# Changes to a minibinder against YedF

The target was the sulfurtransferase-like selenium metabolism protein YedF from Bacteroidota.

Target sequence: MHRNTLIQVTQNGMGNGSEELGVKLASNYFKLLDAENRLPKIIVFYNAGVKLICEDSPALEGLQNLANKGVSMLACKTCLDHYNLLDKVKVGNVGSMPDIITLQADADKVINL

Starting minibinder, 71 residues: PSEEELQREFDRRMRQARREVAPKGKDALFDAMAPIMREFHRRRMARARREARARILAAGGGPAALAKLDQ

All structures and effects on binding described here are a prediction model's presumably reasonable estimates, not measurements.

## M37→S + R38→L

The first candidate, M37→S + R38→L in helix 2, ranked lower than the start, which remained the working design. Binder M37 had rested against target I42, S72, L74 and L103. Serine traded that packing for a hydrogen bond to the target's M73 backbone, while leucine kept the arginine's contact with target G70. Uncovering a largely hydrophobic patch was the likely cost, although neither change was isolated.

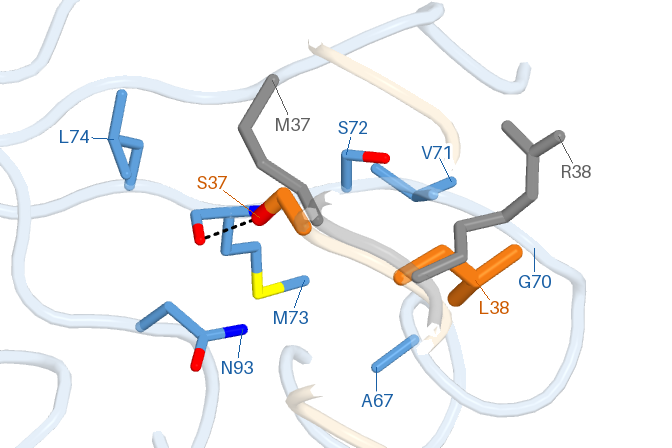
M37→S + R38→L near target G70, S72, M73 and L74, with old side chains gray, new ones orange and target residues blue. These views use one predicted model apiece and draw its polar contacts as dashes; the text goes by what most predictions agree on, which may be fewer bonds.

## F30→W + A34→P

With F30→W + A34→P in helix 2, the predicted effect was strongly negative. Binder F30 had nestled among target N4, L6, K41, I42, L103, D106 and A107, and the backbone of binder A34 had hydrogen-bonded to target S72. The candidate could not be placed reliably, so its contacts were unknown. Tryptophan may have been too bulky, or proline may have distorted the helix.

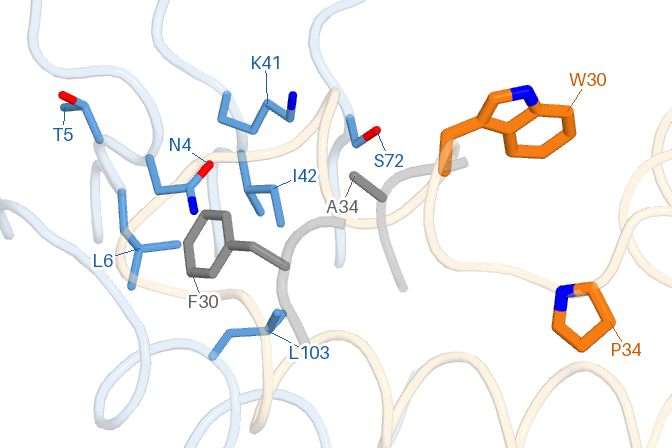
F30→W + A34→P laid onto the earlier design's pose, beside target N4, K41, I42, S72 and L103.

## L6→D + R49→A

Combining L6→D in helix 1 with R49→A in helix 2 outperformed the start in silico, and both changes entered the working design. Neither position touched the target consistently, before or after. Elsewhere, binder R44 gained contact with target V91 and a hydrogen bond to the G92 backbone, while binder A34 lost target I42. Any benefit was presumably indirect.

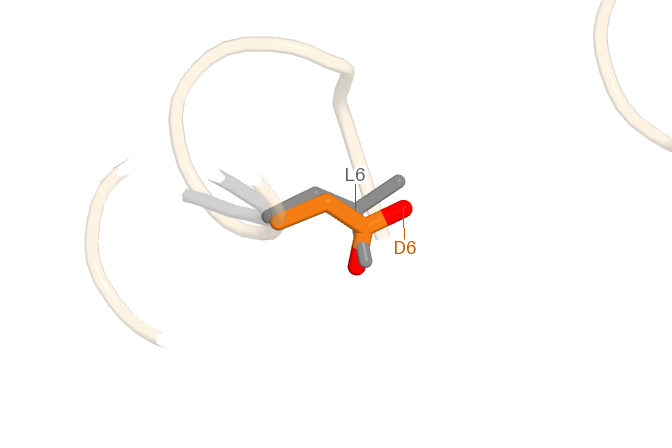
L6→D, with no target residue near enough to draw.

## M37→E

The modelled interaction got weaker with M37→E in helix 2, and methionine stayed. Glutamate hydrogen-bonded to target S72, N93 and the M73 backbone, but gave up the packing against I42 and L74. Partly burying a carboxylate means stripping away its water, and the new bonds apparently did not repay both that cost and the lost hydrophobic contact.

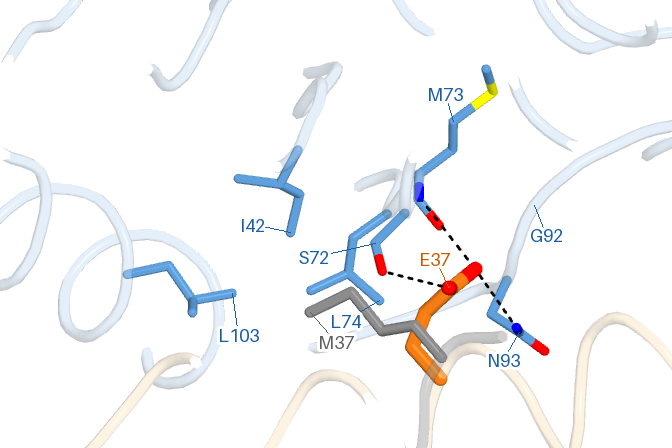
M37→E among target I42, S72, M73, L74 and N93.

## R18→K

R18→K in helix 1 ranked lower and was dropped. Lysine preserved the salt bridge to target D99 but lost the arginine's packing against P98 and D99, and binder M14 also lost its contact with that aspartate. Charge alone therefore seemed insufficient here, perhaps because arginine's broad, flat guanidinium group covers more surface.

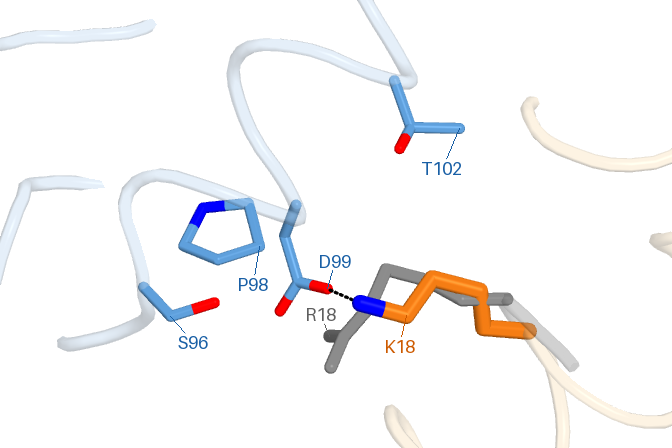
R18→K beside target S96, P98, D99 and T102.

## I56→A

I56→A in helix 2 ranked higher and was carried forward with L6→D + R49→A. Neither isoleucine nor alanine made a lasting contact with the target. Alanine favors a helix more than the β-branched isoleucine does, which may have helped the binder's own fold, but the interface offered no explanation.

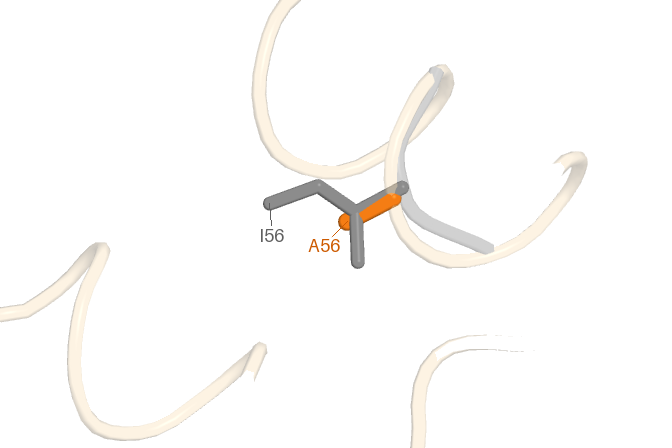
I56→A, with no target residue within drawing distance.

## D27→S

The candidate carrying D27→S in helix 2 underperformed in silico and was set aside. Aspartate had hydrogen-bonded to target N4 while lying near the similarly charged D108. Serine removed that possible repulsion, kept the bond and added others to target R3 and, through the backbone, D106. These contacts looked favorable and did not account for the result.

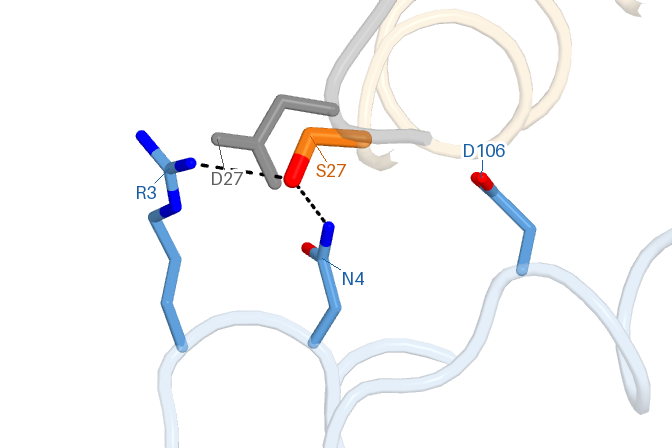
D27→S beside target R3, N4 and D106.

## D11→M + A34→N + M37→S

For D11→M in helix 1 with A34→N + M37→S in helix 2, the predicted effect was negative, and none was kept. Binder D11 had only grazed target V94, whereas methionine spread across K77, V94, G95 and S96. However, asparagine lost the backbone hydrogen bond to target S72, and serine, though bonding to S72 itself, no longer reached I42. The losses along helix 2 may have outweighed the added packing.

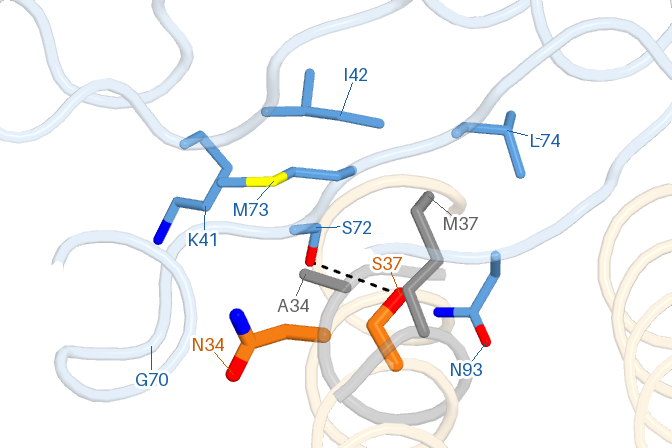
A34→N + M37→S near target K41, I42, S72 and N93.

## R18→K + D27→S

Pairing R18→K in helix 1 with D27→S in helix 2 made the modelled interaction much weaker, so the working design stood. Lysine again held the salt bridge to target D99 without the packing against P98, D99 and T102. Serine this time only brushed target R3 and N4, and binder M14 lost target L74 and D99. Each change had ranked lower alone, and their costs appeared to accumulate.

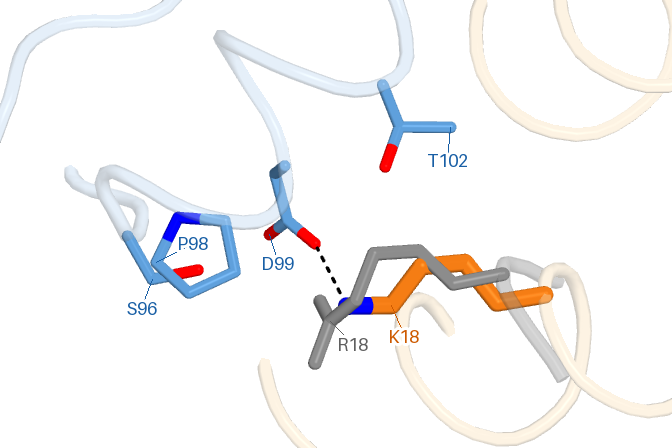
R18→K with target P98, D99 and T102.

## F30→L + M37→L + F40→Y

The helix 2 changes F30→L + M37→L + F40→Y ranked far lower and were discarded. Binder L30 still met target N4 and K41 but lost the ring's contacts with I42, L103, D106 and A107. Binder L37 also lost target I42, while position 40 stayed at the fringe of target N93. Leucine conserved hydrophobicity but probably lacked the reach of the side chains it replaced.

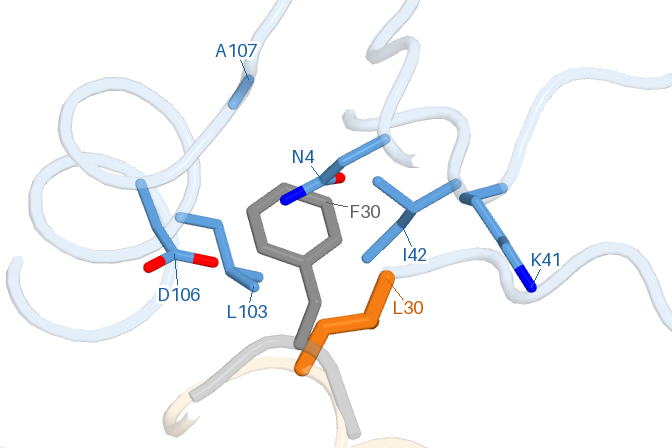
F30→L among target N4, K41, I42, L103, D106 and A107.

## F30→L + F40→S

F30→L + F40→S in helix 2 underperformed by a wide margin in silico and went no further. Serine turned a marginal contact with target N93 into a hydrogen bond. Leucine made a backbone hydrogen bond to target D106, but its packing shrank to K41 alone. Two large drops sharing F30→L cast suspicion on that change, although it was never tried by itself.

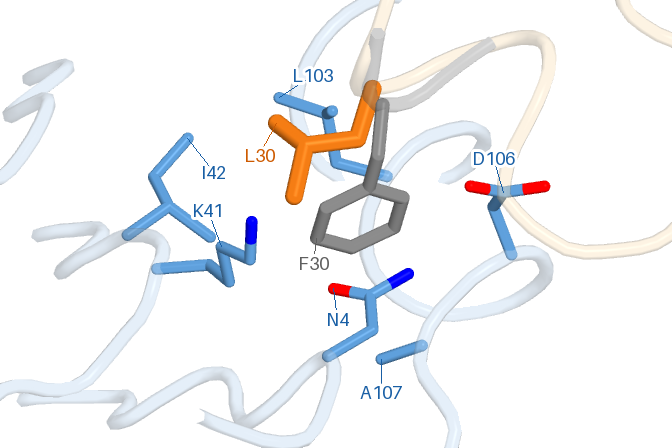
F30→L beside target K41, I42, L103 and D106.

## R13→M + R18→K

The predicted effect of R13→M + R18→K in helix 1 was strongly negative, and both arginines stayed. Position 13 had no persistent target contact in either form. Lysine retained the salt bridge to target D99 and contact with T102 but not P98, and binder M14 again lost target L74 and D99. This resembled the earlier lysine candidates, leaving the share of R13→M unclear.

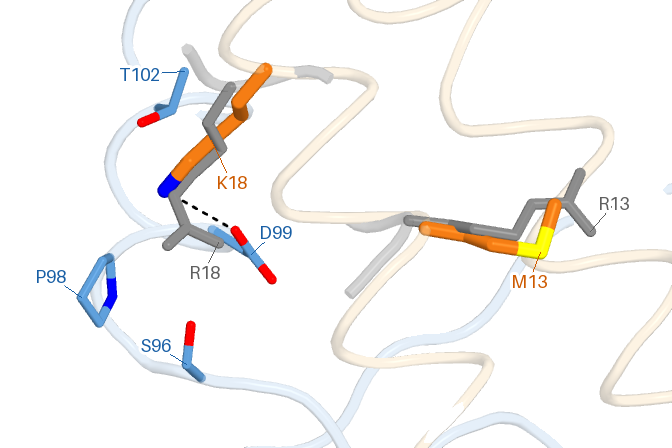
R13→M + R18→K, shown with target S96, P98, D99 and T102.

## D27→S + P35→E + A67→K

With D27→S + P35→E in helix 2 and A67→K in helix 3, the modelled interaction got stronger, and all three joined the working design. Binder positions 35 and 67 had no stable target contact before or after. Serine removed a negative charge near target D108 but gave up the hydrogen bond to N4. Nearby, binder D31 gained a salt bridge to target K41 and binder M33 settled against target D99 and T102, while binder K26 lost its bridge to target D108. Since D27→S alone had ranked lower, the benefit presumably depended on one or both companions.

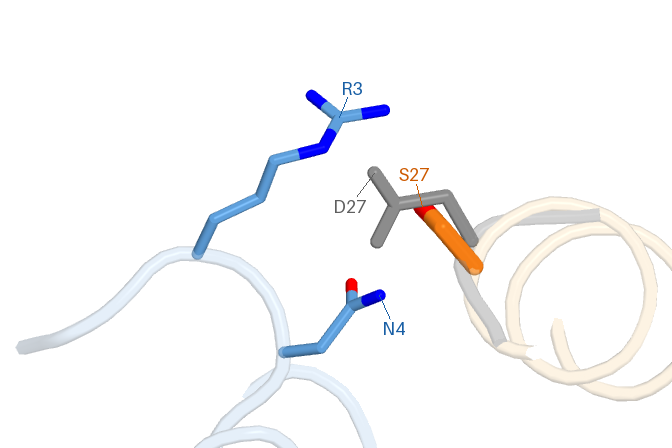
D27→S next to target R3 and N4.

## Q7→Y + D11→L

Q7→Y + D11→L in helix 1 ranked lower than the new working design and was not adopted. Glutamine had hydrogen-bonded to the backbone of target V94, whereas tyrosine leaned against K77 and V94 without that bond. Leucine, like the aspartate before it, hardly reached the target. The backbone bond may have been worth more than the aromatic packing.

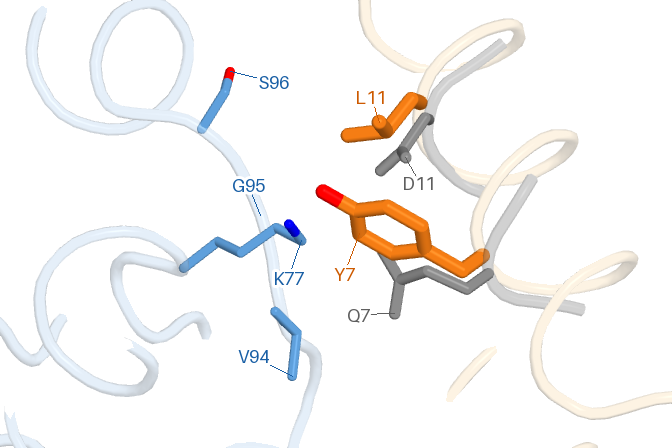
Q7→Y + D11→L near target K77, V94, G95 and S96.

## F30→D + D31→H + F40→L

The candidate with F30→D + D31→H + F40→L in helix 2 underperformed in silico and was left behind. Binder D30 formed a salt bridge to target K41, but shed most of the ring's packing and sat near the negative D106. Binder H31 lost the bridges to target R3 and K41, and position 40 remained peripheral. Either loss could have mattered; the contacts did not show why the drop was milder than in the F30→L candidates.

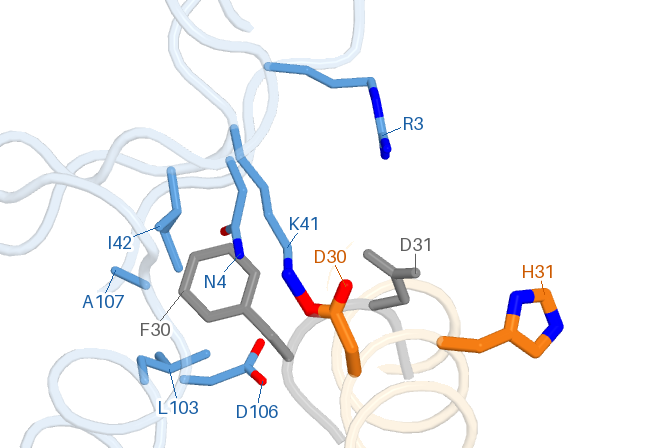
F30→D + D31→H among target R3, K41, I42, L103 and D106.

## M14→R + K26→T + F40→I

M14→R in helix 1 with K26→T + F40→I in helix 2 ranked far lower and was rejected. Arginine kept the methionine's contact with target D99 and added a salt bridge. Threonine almost lost the lysine's contact with target D106, and isoleucine only skimmed N93. Binder D31 also lost its bridge to target K41, and binder M37 its backbone bond to target N93. The new ion pair apparently could not offset these losses, though no single change could be blamed.

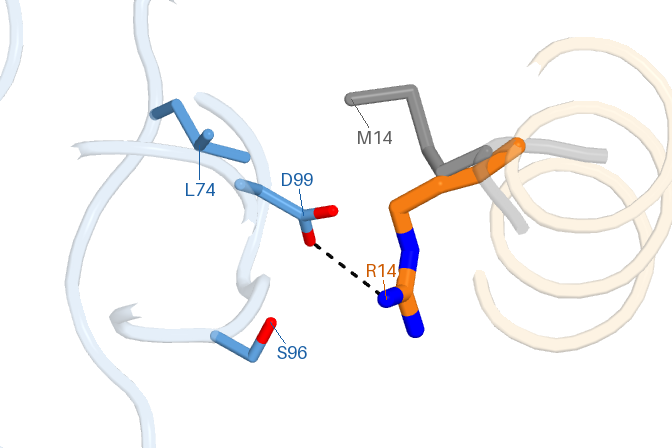
M14→R beside target L74, S96 and D99.

## M14→Q + M45→Y

The modelled interaction weakened with M14→Q + M45→Y, in helices 1 and 2 respectively, and neither was retained. Glutamine still lay against target D99, and tyrosine made fuller contact with Q64 than methionine had. Binder R44, however, lost its hydrogen bond to the target's G92 backbone. That loss or the greater polarity at position 14 may have been responsible.

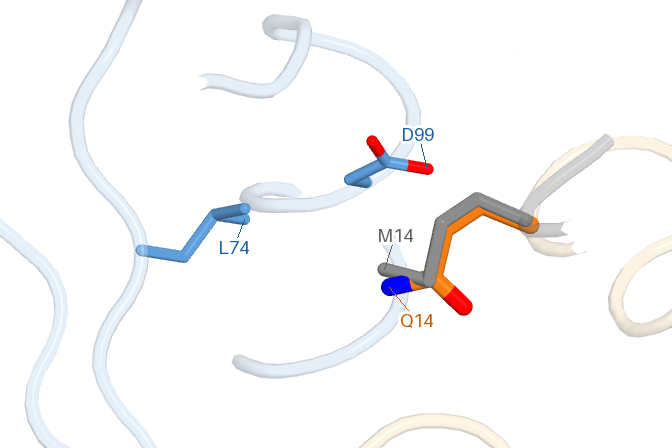
M14→Q near target L74 and D99.

## M14→H + D31→T + M45→Y

M14→H in helix 1 with D31→T + M45→Y in helix 2 had a negative predicted effect, leaving the working design unchanged. Histidine kept contact with target D99 and added a hydrogen bond, while tyrosine scarcely met Q64. Threonine could not replace the aspartate's salt bridges to target R3 and K41, a plausible cost that this combination did not isolate.

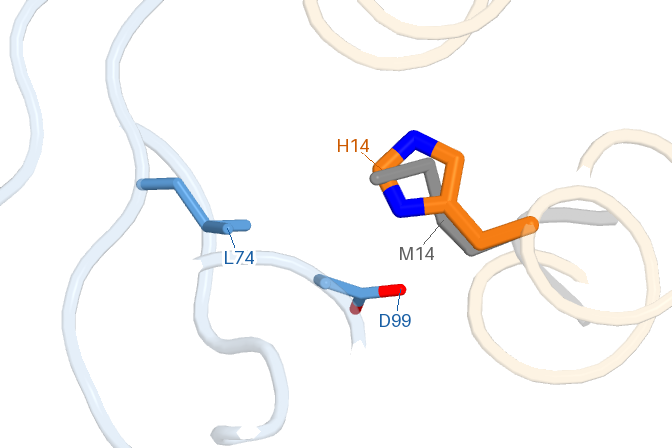
M14→H beside target L74 and D99.

## L6→D + D27→S + P35→E + R49→A + I56→A + A67→K

The best design carried these six changes and ranked far higher than the start, with a confidently predicted interface.

Final sequence: PSEEEDQREFDRRMRQARREVAPKGKSALFDAMAEIMREFHRRRMARAAREARARALAAGGGPAALKKLDQ

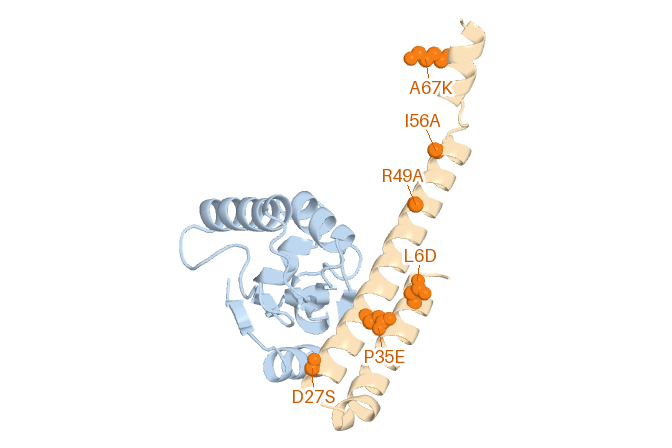
The whole final complex, with the target pale blue, the binder pale orange and side chains that differ from the start as orange spheres.

## What YedF wants from a binder

The predictions favored a hydrophobic center on helix 2, with binder F30, M33, A34 and M37 together covering target I42, L74 and L103. Phenylalanine at 30, a small alanine at 34 and a long, flexible methionine at 37 were preferred: every candidate replacing one ranked lower, although only M37→E was tried alone. Helix 1 extended this surface, with binder F10 against target L74 and N93 and binder M14 against target D99. Binder F10 and M33 were never varied.

Around that center, the predictions favored arginine at binder position 18, which both paired with target D99 and covered its neighbors, and probably aspartate at 31, facing target R3 and K41. Binder Q7 hydrogen-bonded to the target backbone at V94, and binder H41 and R44, also never varied, did so at target G92, suggesting a place for hydrogen-bond donors along that edge.

The predictions argued against shrinking the central side chains or making them polar, against tryptophan at 30 combined with proline at 34, and against treating lysine as equivalent to arginine at 18. An added hydrogen bond or salt bridge was no guarantee of a higher rank. The candidates that did rank higher kept the central side chains and mostly changed positions with no lasting target contact.